The starting design is a 92-residue helical minibinder aimed at a GIY-YIG domain-containing protein. Its fourth and fifth helices lie against the target, with a small contribution from the third. All structures and binding outcomes here are computer predictions, not measurements.

Target sequence: MAAAKKPKWWVYVLRCADGTLYTGVTTDVPRRLAQHNAGTAAKYTRSRGPVEVVHTEPAKGRGPALRREAAIKKLPRADKLALVARRAA

Starting design: QSAEEEYQDIIDFLEGLKSGDYEAAVESLEKFLESEENQAAFFENGDYEGLSDAIDAMINYAGLSKKQKKKLDKLIDKLIDFIEKKEKEEEQ

In silico complex, binder last:
Amino acid sequence: MAAAKKPKWWVYVLRCADGTLYTGVTTDVPRRLAQHNAGTAAKYTRSRGPVEVVHTEPAKGRGPALRREAAIKKLPRADKLALVARRAA
Amino acid sequence: QSAEEEYQDIIDFLEGLKSGDYEAAVESLEKFLESEENQAAFFENGDYEGLSDAIDAMINYAGLSKKQKKKLDKLIDKLIDFIEKKEKEEEQ
Repeated sequence: MAAAKKPKWWVYVLRCADGTLYTGVTTDVPRRLAQHNAGTAAKYTRSRGPVEVVHTEPAKGRGPALRREAAIKKLPRADKLALVARRAA
Repeated sequence: QSAEEEYQDIIDFLEGLKSGDYEAAVESLEKFLESEENQAAFFENGDYEGLSDAIDAMINYAGLSKKQKKKLDKLIDKLIDFIEKKEKEEEQ
């Protein structure tokens, strides 16, 4: 049995109060969401709170998480909106 | 006095992006990518959530030209390639 000692990484997307989207990575989505809403995470979300999680994906480590985050940020607008549309509605 | 030196290039990169100082940000990230010691220290102990936030800030900068954004994007891809490579090596 392989040891499950490595933290699980997530890619997440937040919807900000102004309707814009923010993409990030974390090992604990509820904790990171709380940090964003408390103003102790990113400047972008600090000025656009409250924020809510509209999408999450697991990743096999910090590298894959960062690469997927970068890929999501480069998606055509239609694909990005499709990724999160159900939660935004 | 040297404990923070391991991360200073990444800290300087983040500060450059936040201040809109493209030249400082690029210089700091290039220095980081040239130091295996700083890279290893960041891989082991770095703030990846903060790095993600900094990358997002760079992408949303209105003051950068297309050429500048392309340069930063390439450097960030190199950083991610490094992290991915080290992580795969660690898994073996």

Binder helix 4 crosses the target's strands and neighbouring helices, reaching Y22, T26, R31, R32, E69 and K73. Helix 5 follows the target's arginine-bearing stretch from R62 to R67. Each variant is compared with the template, the best design so far. Changes are always in the binder, and their contact partners are always in the target.

Problem. E49 hydrogen-bonds to target T26 and forms salt bridges with R31 and R32, while I80 rests against L66 and R67. Is E49Q with I80E predicted to hurt binding?

Solution. Yes, predicted binding suffers greatly, and the variant has no reliable placement. Losing the charge at 49 and putting one beside a target leucine could both contribute.

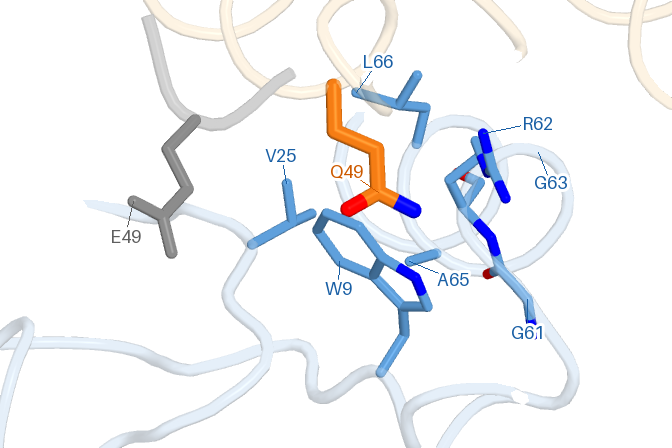
E49Q overlaid on the template's pose near target W9, V25 and R62, with the old side chain gray, the new one orange and target residues blue. Throughout, dashed lines are the polar contacts of just the one model drawn; the discussion ignores those that don't recur across predictions.

Problem. D53 hydrogen-bonds to target Y22, pairs with R32 and touches A42. L51 grazes target L66, and E91 grazes K60. How does a variant with L51I, D53N and E91R compare?

Solution. It is predicted to bind far more weakly, in an uncertain position. D53N is the natural suspect, since an amide cannot form the salt bridge.

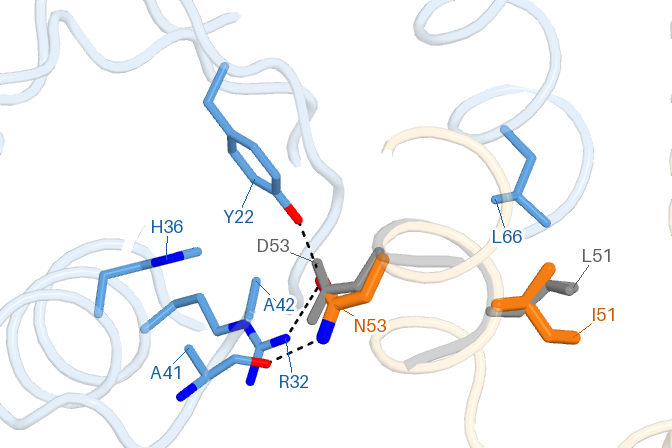
D53N and L51I with target Y22, R32, A42 and L66.

Problem. Both E49 and D53 pair with target R32. Does a variant with E49P and D53N hold on more tightly?

Solution. Seemingly not; its modelled grip loosens drastically, leaving no dependable pose. R32 loses both acidic partners, and proline may also disturb the helix.

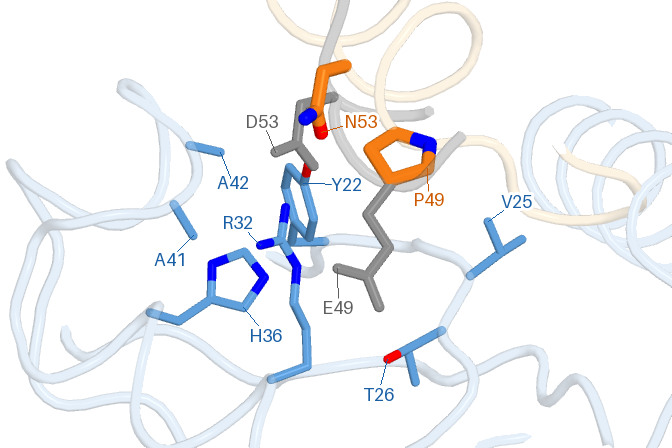
E49P and D53N overlaid on the template's pose near target Y22, T26 and R32.

Problem. F43 and I83 both lean on target R62, F43 adding a backbone hydrogen bond, and E49 engages T26, R31 and R32. What would you anticipate from F43Y, E49V and I83N?

Solution. A steep predicted decline, with no settled arrangement. Valine can neither hydrogen-bond through its side chain nor balance the arginines, though the other changes may matter too.

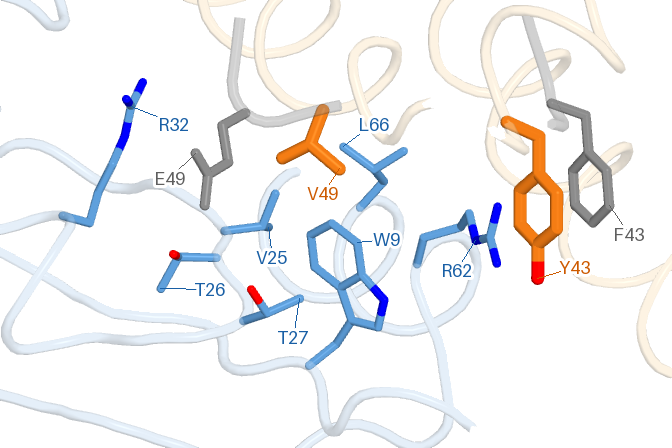
E49V and F43Y overlaid on the template's pose near target T26, R32 and R62.

Problem. D56 lies against target Y22 and pairs with K73, and D81 pairs with R67. F43 meets target R62, and I80 meets L66 and R67. Is a variant with F43Y, D56N, I80Y and D81N worth synthesizing for tighter binding?

Solution. Yes, it is predicted to bind better and becomes the template. N56 hydrogen-bonds to target Y22, E69, K73 and the T23 backbone. An amide both donates and accepts hydrogen bonds, which may suit this mixed pocket better than an acid. Both tyrosines keep their predecessors' partners, and N81 hydrogen-bonds to target R67. No single change can claim the gain.

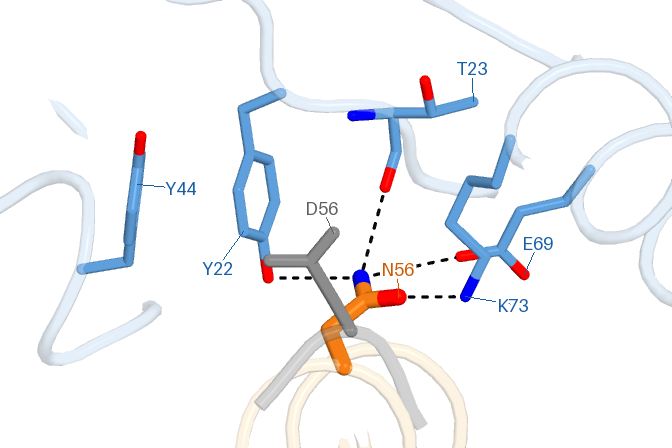
D56N with target Y22, T23, E69 and K73.

Problem. I59 now only brushes target K73, and D77 pairs with R67. Does binding survive I59E and D77E intact?

Solution. Yes, predicted binding is about the same, and the template stays. E77 keeps the salt bridge and E59 gains one with target K73, but N56 stops resting against that lysine, perhaps offsetting the gain.

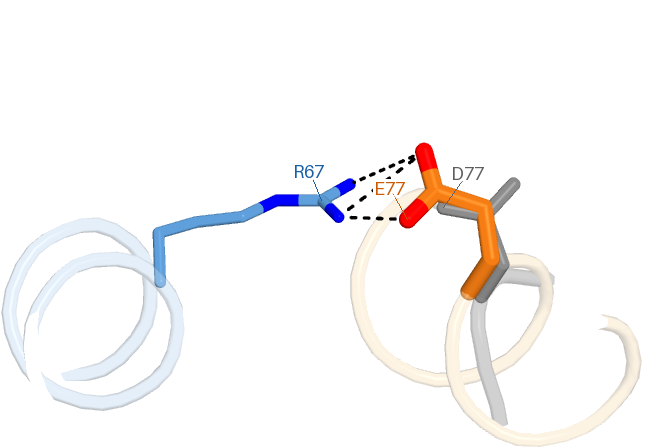
D77E with target R67.

Problem. N38 in helix 3, N60 in helix 4 and A62 in a loop make no lasting contact with the target. Do N38Q, N60D and A62G hurt binding?

Solution. No, together they are predicted to help, and all three enter the template. The new residues make no lasting contact either, so contacts do not explain the gain.

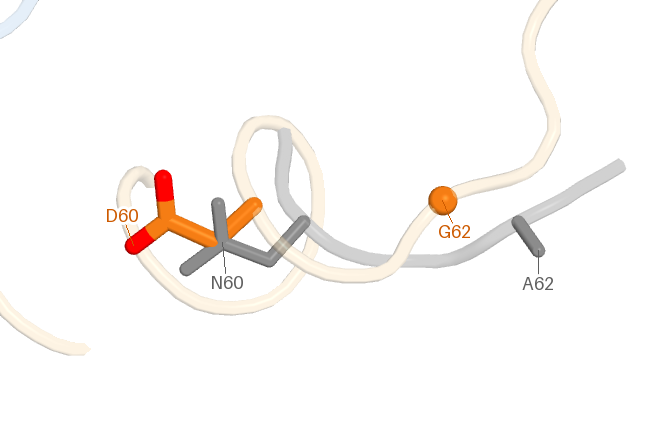
N60D and A62G, with no target residue close enough to draw.

Problem. E49 holds target T26, R31 and R32, and N56 fills the Y22 pocket. E84 pairs with target R67, and E87 binds R62 and the nearby backbone. How does a variant with E49I, N56A, E84D and E87A compare?

Solution. It is predicted to bind far more weakly and cannot be placed with confidence. Three polar anchors become nonpolar at once, probably stripping bonds from both helices.

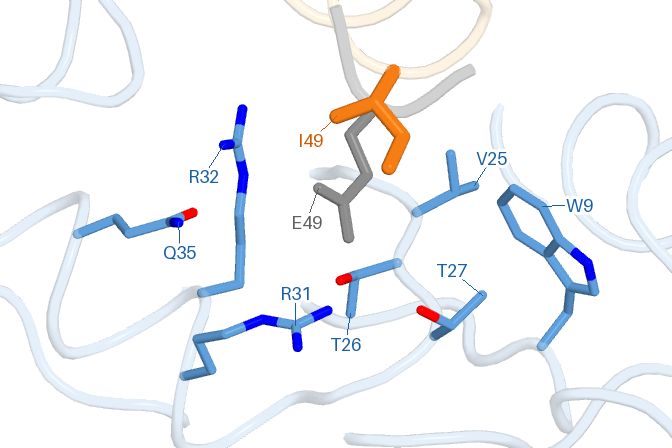
E49I with target T26, R31 and R32.

Problem. E49 pairs with target R31 and R32, N81 hydrogen-bonds to R67, and I83 touches R62. Do E49D, N81S and I83L give a tighter hold?

Solution. Seemingly not; the modelled grip loosens. S81 and L83 keep their contacts, and D49 still binds target T26 and R31 but loses the R32 salt bridge. Aspartate may be too short to serve both arginines.

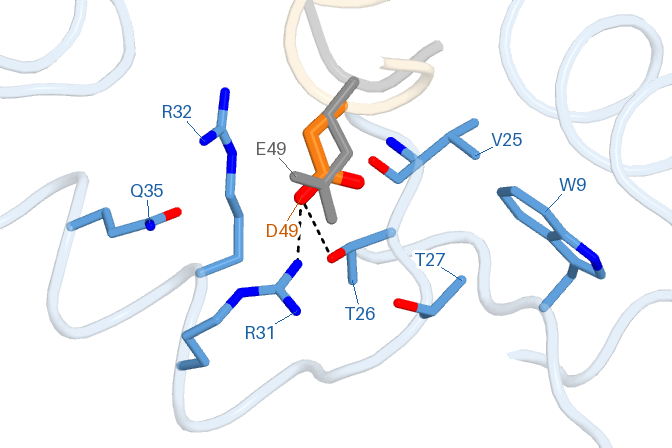
E49D with target T26, R31 and R32.

Problem. Y43 binds target R62, and E49 binds T26, R31 and R32. L51 and E91 only skim target L66 and K6, respectively. What would you anticipate from Y43P, E49Q, L51V and E91D?

Solution. A large predicted decline, with no trustworthy pose. Position 49 again loses its charge, and proline at 43 could distort the backbone that bonds to target R62.

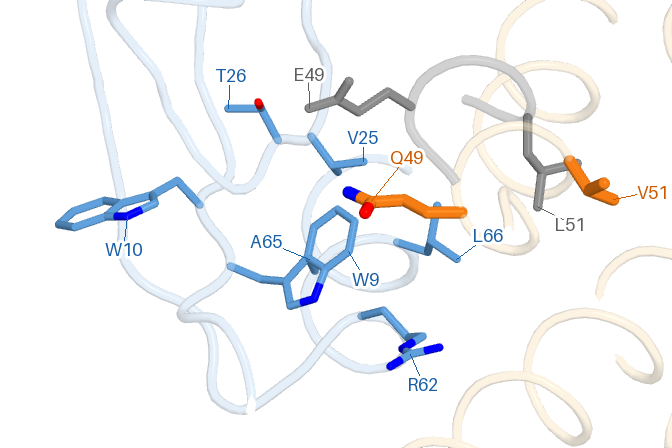
E49Q and L51V overlaid on the template's pose near target V25, T26 and L66.

Problem. Y43 and Y48 flank target R62, Y48 also touches W9, and E49 pairs with R31 and R32. Is a variant with Y43I, Y48W and E49R worth synthesizing?

Solution. No, it is expected to bind far worse, and its position is unresolved. R49 would face two like charges, while the larger W48 might crowd its site.

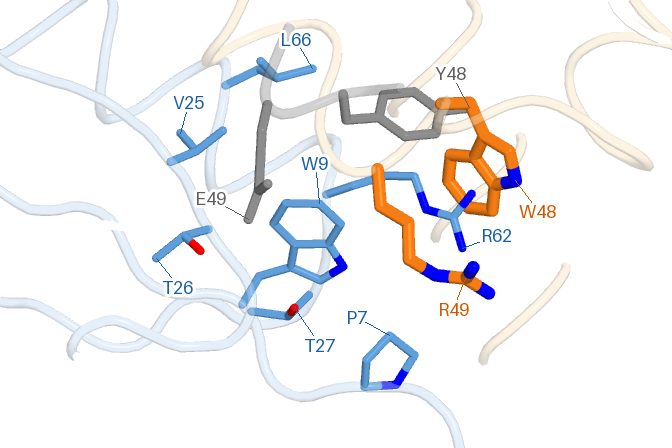
E49R and Y48W overlaid on the template's pose near target W9, T26 and R62.

Problem. S52 and N56 hydrogen-bond to target E69, and D53 and N56 to Y22. D53 also pairs with target R32. Does binding survive S52R, D53Y and N56D intact?

Solution. No, predicted binding weakens severely, and no convincing pose emerges. Two bulky side chains probably overfill this polar patch, and position 53 loses its charge.

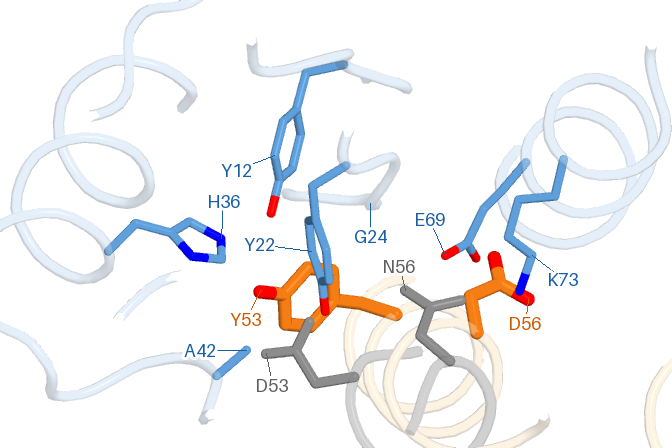
D53Y and N56D overlaid on the template's pose near target Y22, E69 and K73.

Problem. N56 bonds to target Y22, T23, E69 and K73. Y61 rests on target Y44, and E84 meets G63 and R67. Do N56Q, Y61L and E84D hurt binding?

Solution. Yes, predicted binding suffers badly. Q56 retains only target K73, L61 loses Y44, and D84 keeps just its salt bridge. Binder D77 also loses a backbone hydrogen bond with target R67. The pocket at 56 seems to depend on length as well as amide chemistry.

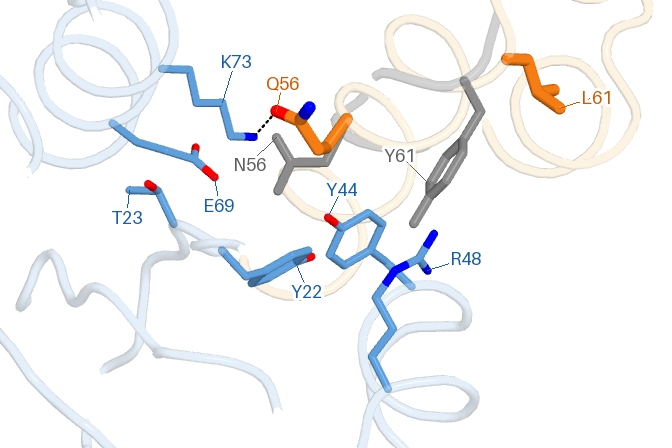
N56Q and Y61L with target Y22, Y44, E69 and K73.

Problem. A40 has no stable target contact, while Y80 covers target L66 and R67. How does a variant with A40I and Y80I compare?

Solution. It is predicted to bind more weakly. I40 stays uninvolved, and I80 keeps both partners and, like I83, reaches target G63. However, binder D77 loses its backbone hydrogen bond with target R67. The tyrosine ring may seat helix 5 better, though an effect of A40I cannot be excluded.

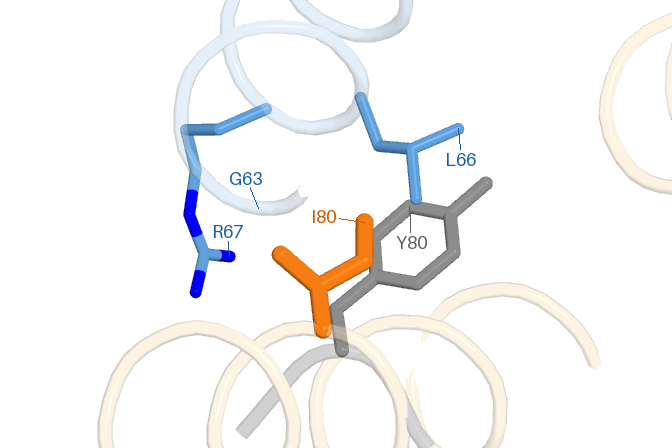
Y80I with target G63, L66 and R67.

Problem. E49 binds target T26, R31 and R32, and Y61 leans on Y44. Do E49L and Y61E give a tighter hold?

Solution. Seemingly not; the modelled grip is far looser. L49 settles against target W9, V25 and T26 without salt bridges, and E61 merely brushes K43 and Y44. Binder N56 loses its hydrogen bonds to target Y22 and K73. Nonpolar contact at 49 appears a poor substitute for charge.

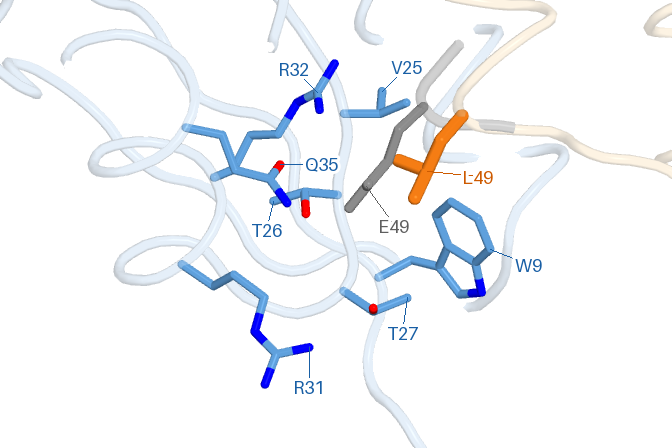
E49L with target W9, V25, T26 and R32.

Problem. D77 and E84 both form salt bridges with target R67. What would you anticipate from D77W and E84S?

Solution. A predicted decline. W77 finds no lasting partner, and S84 only grazes target G63, P64 and R67. Leaving that arginine without either acid is the likely cost.

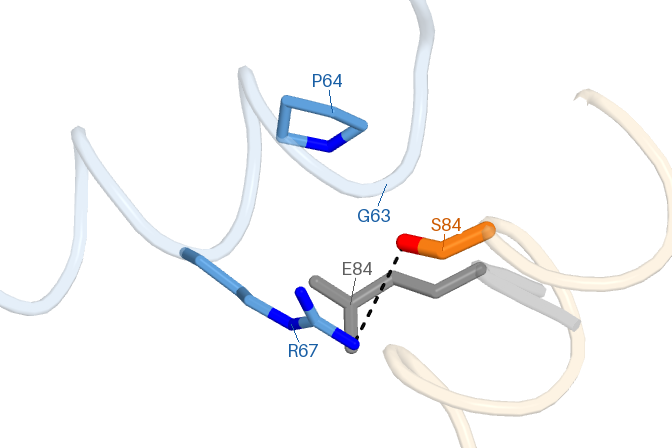
E84S with target G63, P64 and R67.

Problem. Y48 lies against target W9 and R62, D77 binds R67, I83 touches R62, and E91 skims K6. Is a variant with Y48T, D77W, I83L and E91K worth synthesizing?

Solution. No, it is expected to bind worse. T48 keeps target W9 but trades R62 for L66, and W77 touches R67 without a salt bridge. L83 keeps its contact, and K91 bonds to the target K60 backbone. The lost ring and charge plausibly outweigh that new bond.

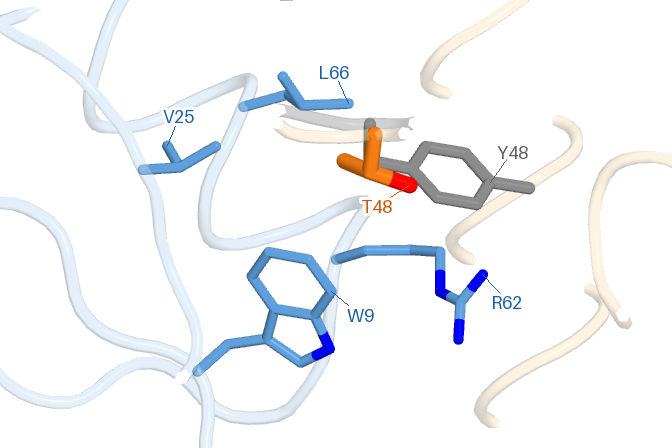
Y48T with target W9, R62 and L66.

Problem. Neither S28 in helix 2 nor I59 in helix 4 makes lasting target contact in this template. Does binding survive S28A and I59E intact?

Solution. Yes, and it is predicted to improve, so both enter the template. E59 pairs with target K73, binder D60 now touches target Y44, and A28 makes no contact. The salt bridge may help, but I59E with D77E was neutral on an earlier template, so context or S28A may matter.

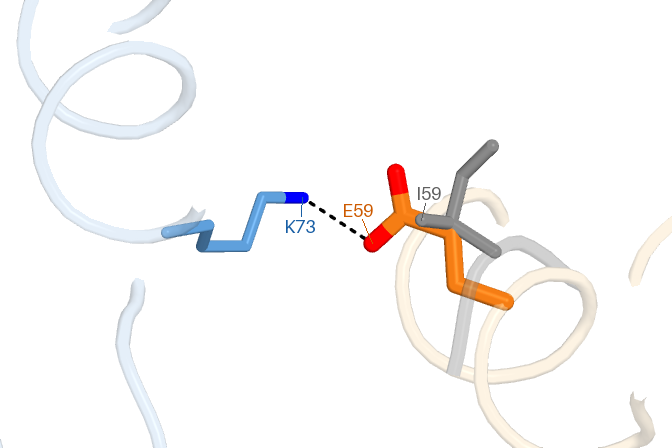
I59E with target K73.

Problem. K31 has no stable target contact, Y48 meets target W9 and R62, and Y80 meets L66 and R67. Do K31A, Y48F and Y80I hurt binding?

Solution. Yes, predicted binding suffers. A31 stays uninvolved, F48 keeps both partners, and I80 adds target G63. Despite some extra packing elsewhere, binder D77 again loses its backbone hydrogen bond with target R67. The repeat points toward Y80I without isolating it.

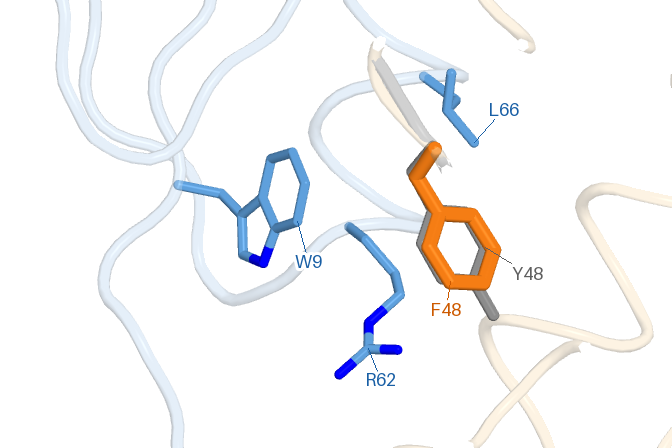
Y48F with target W9, R62 and L66.

The best design carries S28A, N38Q, F43Y, D56N, I59E, N60D, A62G, I80Y and D81N. It has a confidently modelled interface and is predicted to bind far better than the start.

Final design: QSAEEEYQDIIDFLEGLKSGDYEAAVEALEKFLESEEQQAAFYENGDYEGLSDAINAMEDYGGLSKKQKKKLDKLIDKLYNFIEKKEKEEEQ

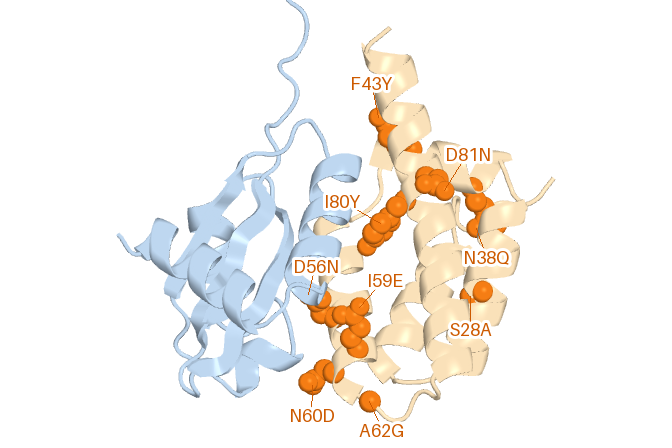
The whole final complex, with the target pale blue, the binder pale orange and side chains that differ from the start as orange spheres.

For this target, the predictions favor acids facing its arginines, a compact amide in its polar pocket, and aromatic rings alongside. Most of the evidence comes from combined changes, so individual assignments remain inferences.

On binder helix 4, keep E49 for target T26, R31 and R32; every variant replacing it is predicted to bind worse, even with aspartate. Keep D53 for target Y22 and R32, small polar S52 for E69, and N56 for the network around Y22, T23, E69 and K73. E59 can add a salt bridge to target K73.

On binder helix 5, the predictions favor acids at 77 and 84 for target R67, E87 for R62, and tyrosine at 80 over L66 and R67. Binder Y43, Y48 and I83 surround target R62, and Y61 rests on target Y44. Avoid neutralizing or reversing the charges at 49 and 53, lengthening 56, crowding 52 and 53, or putting proline into the contact helices.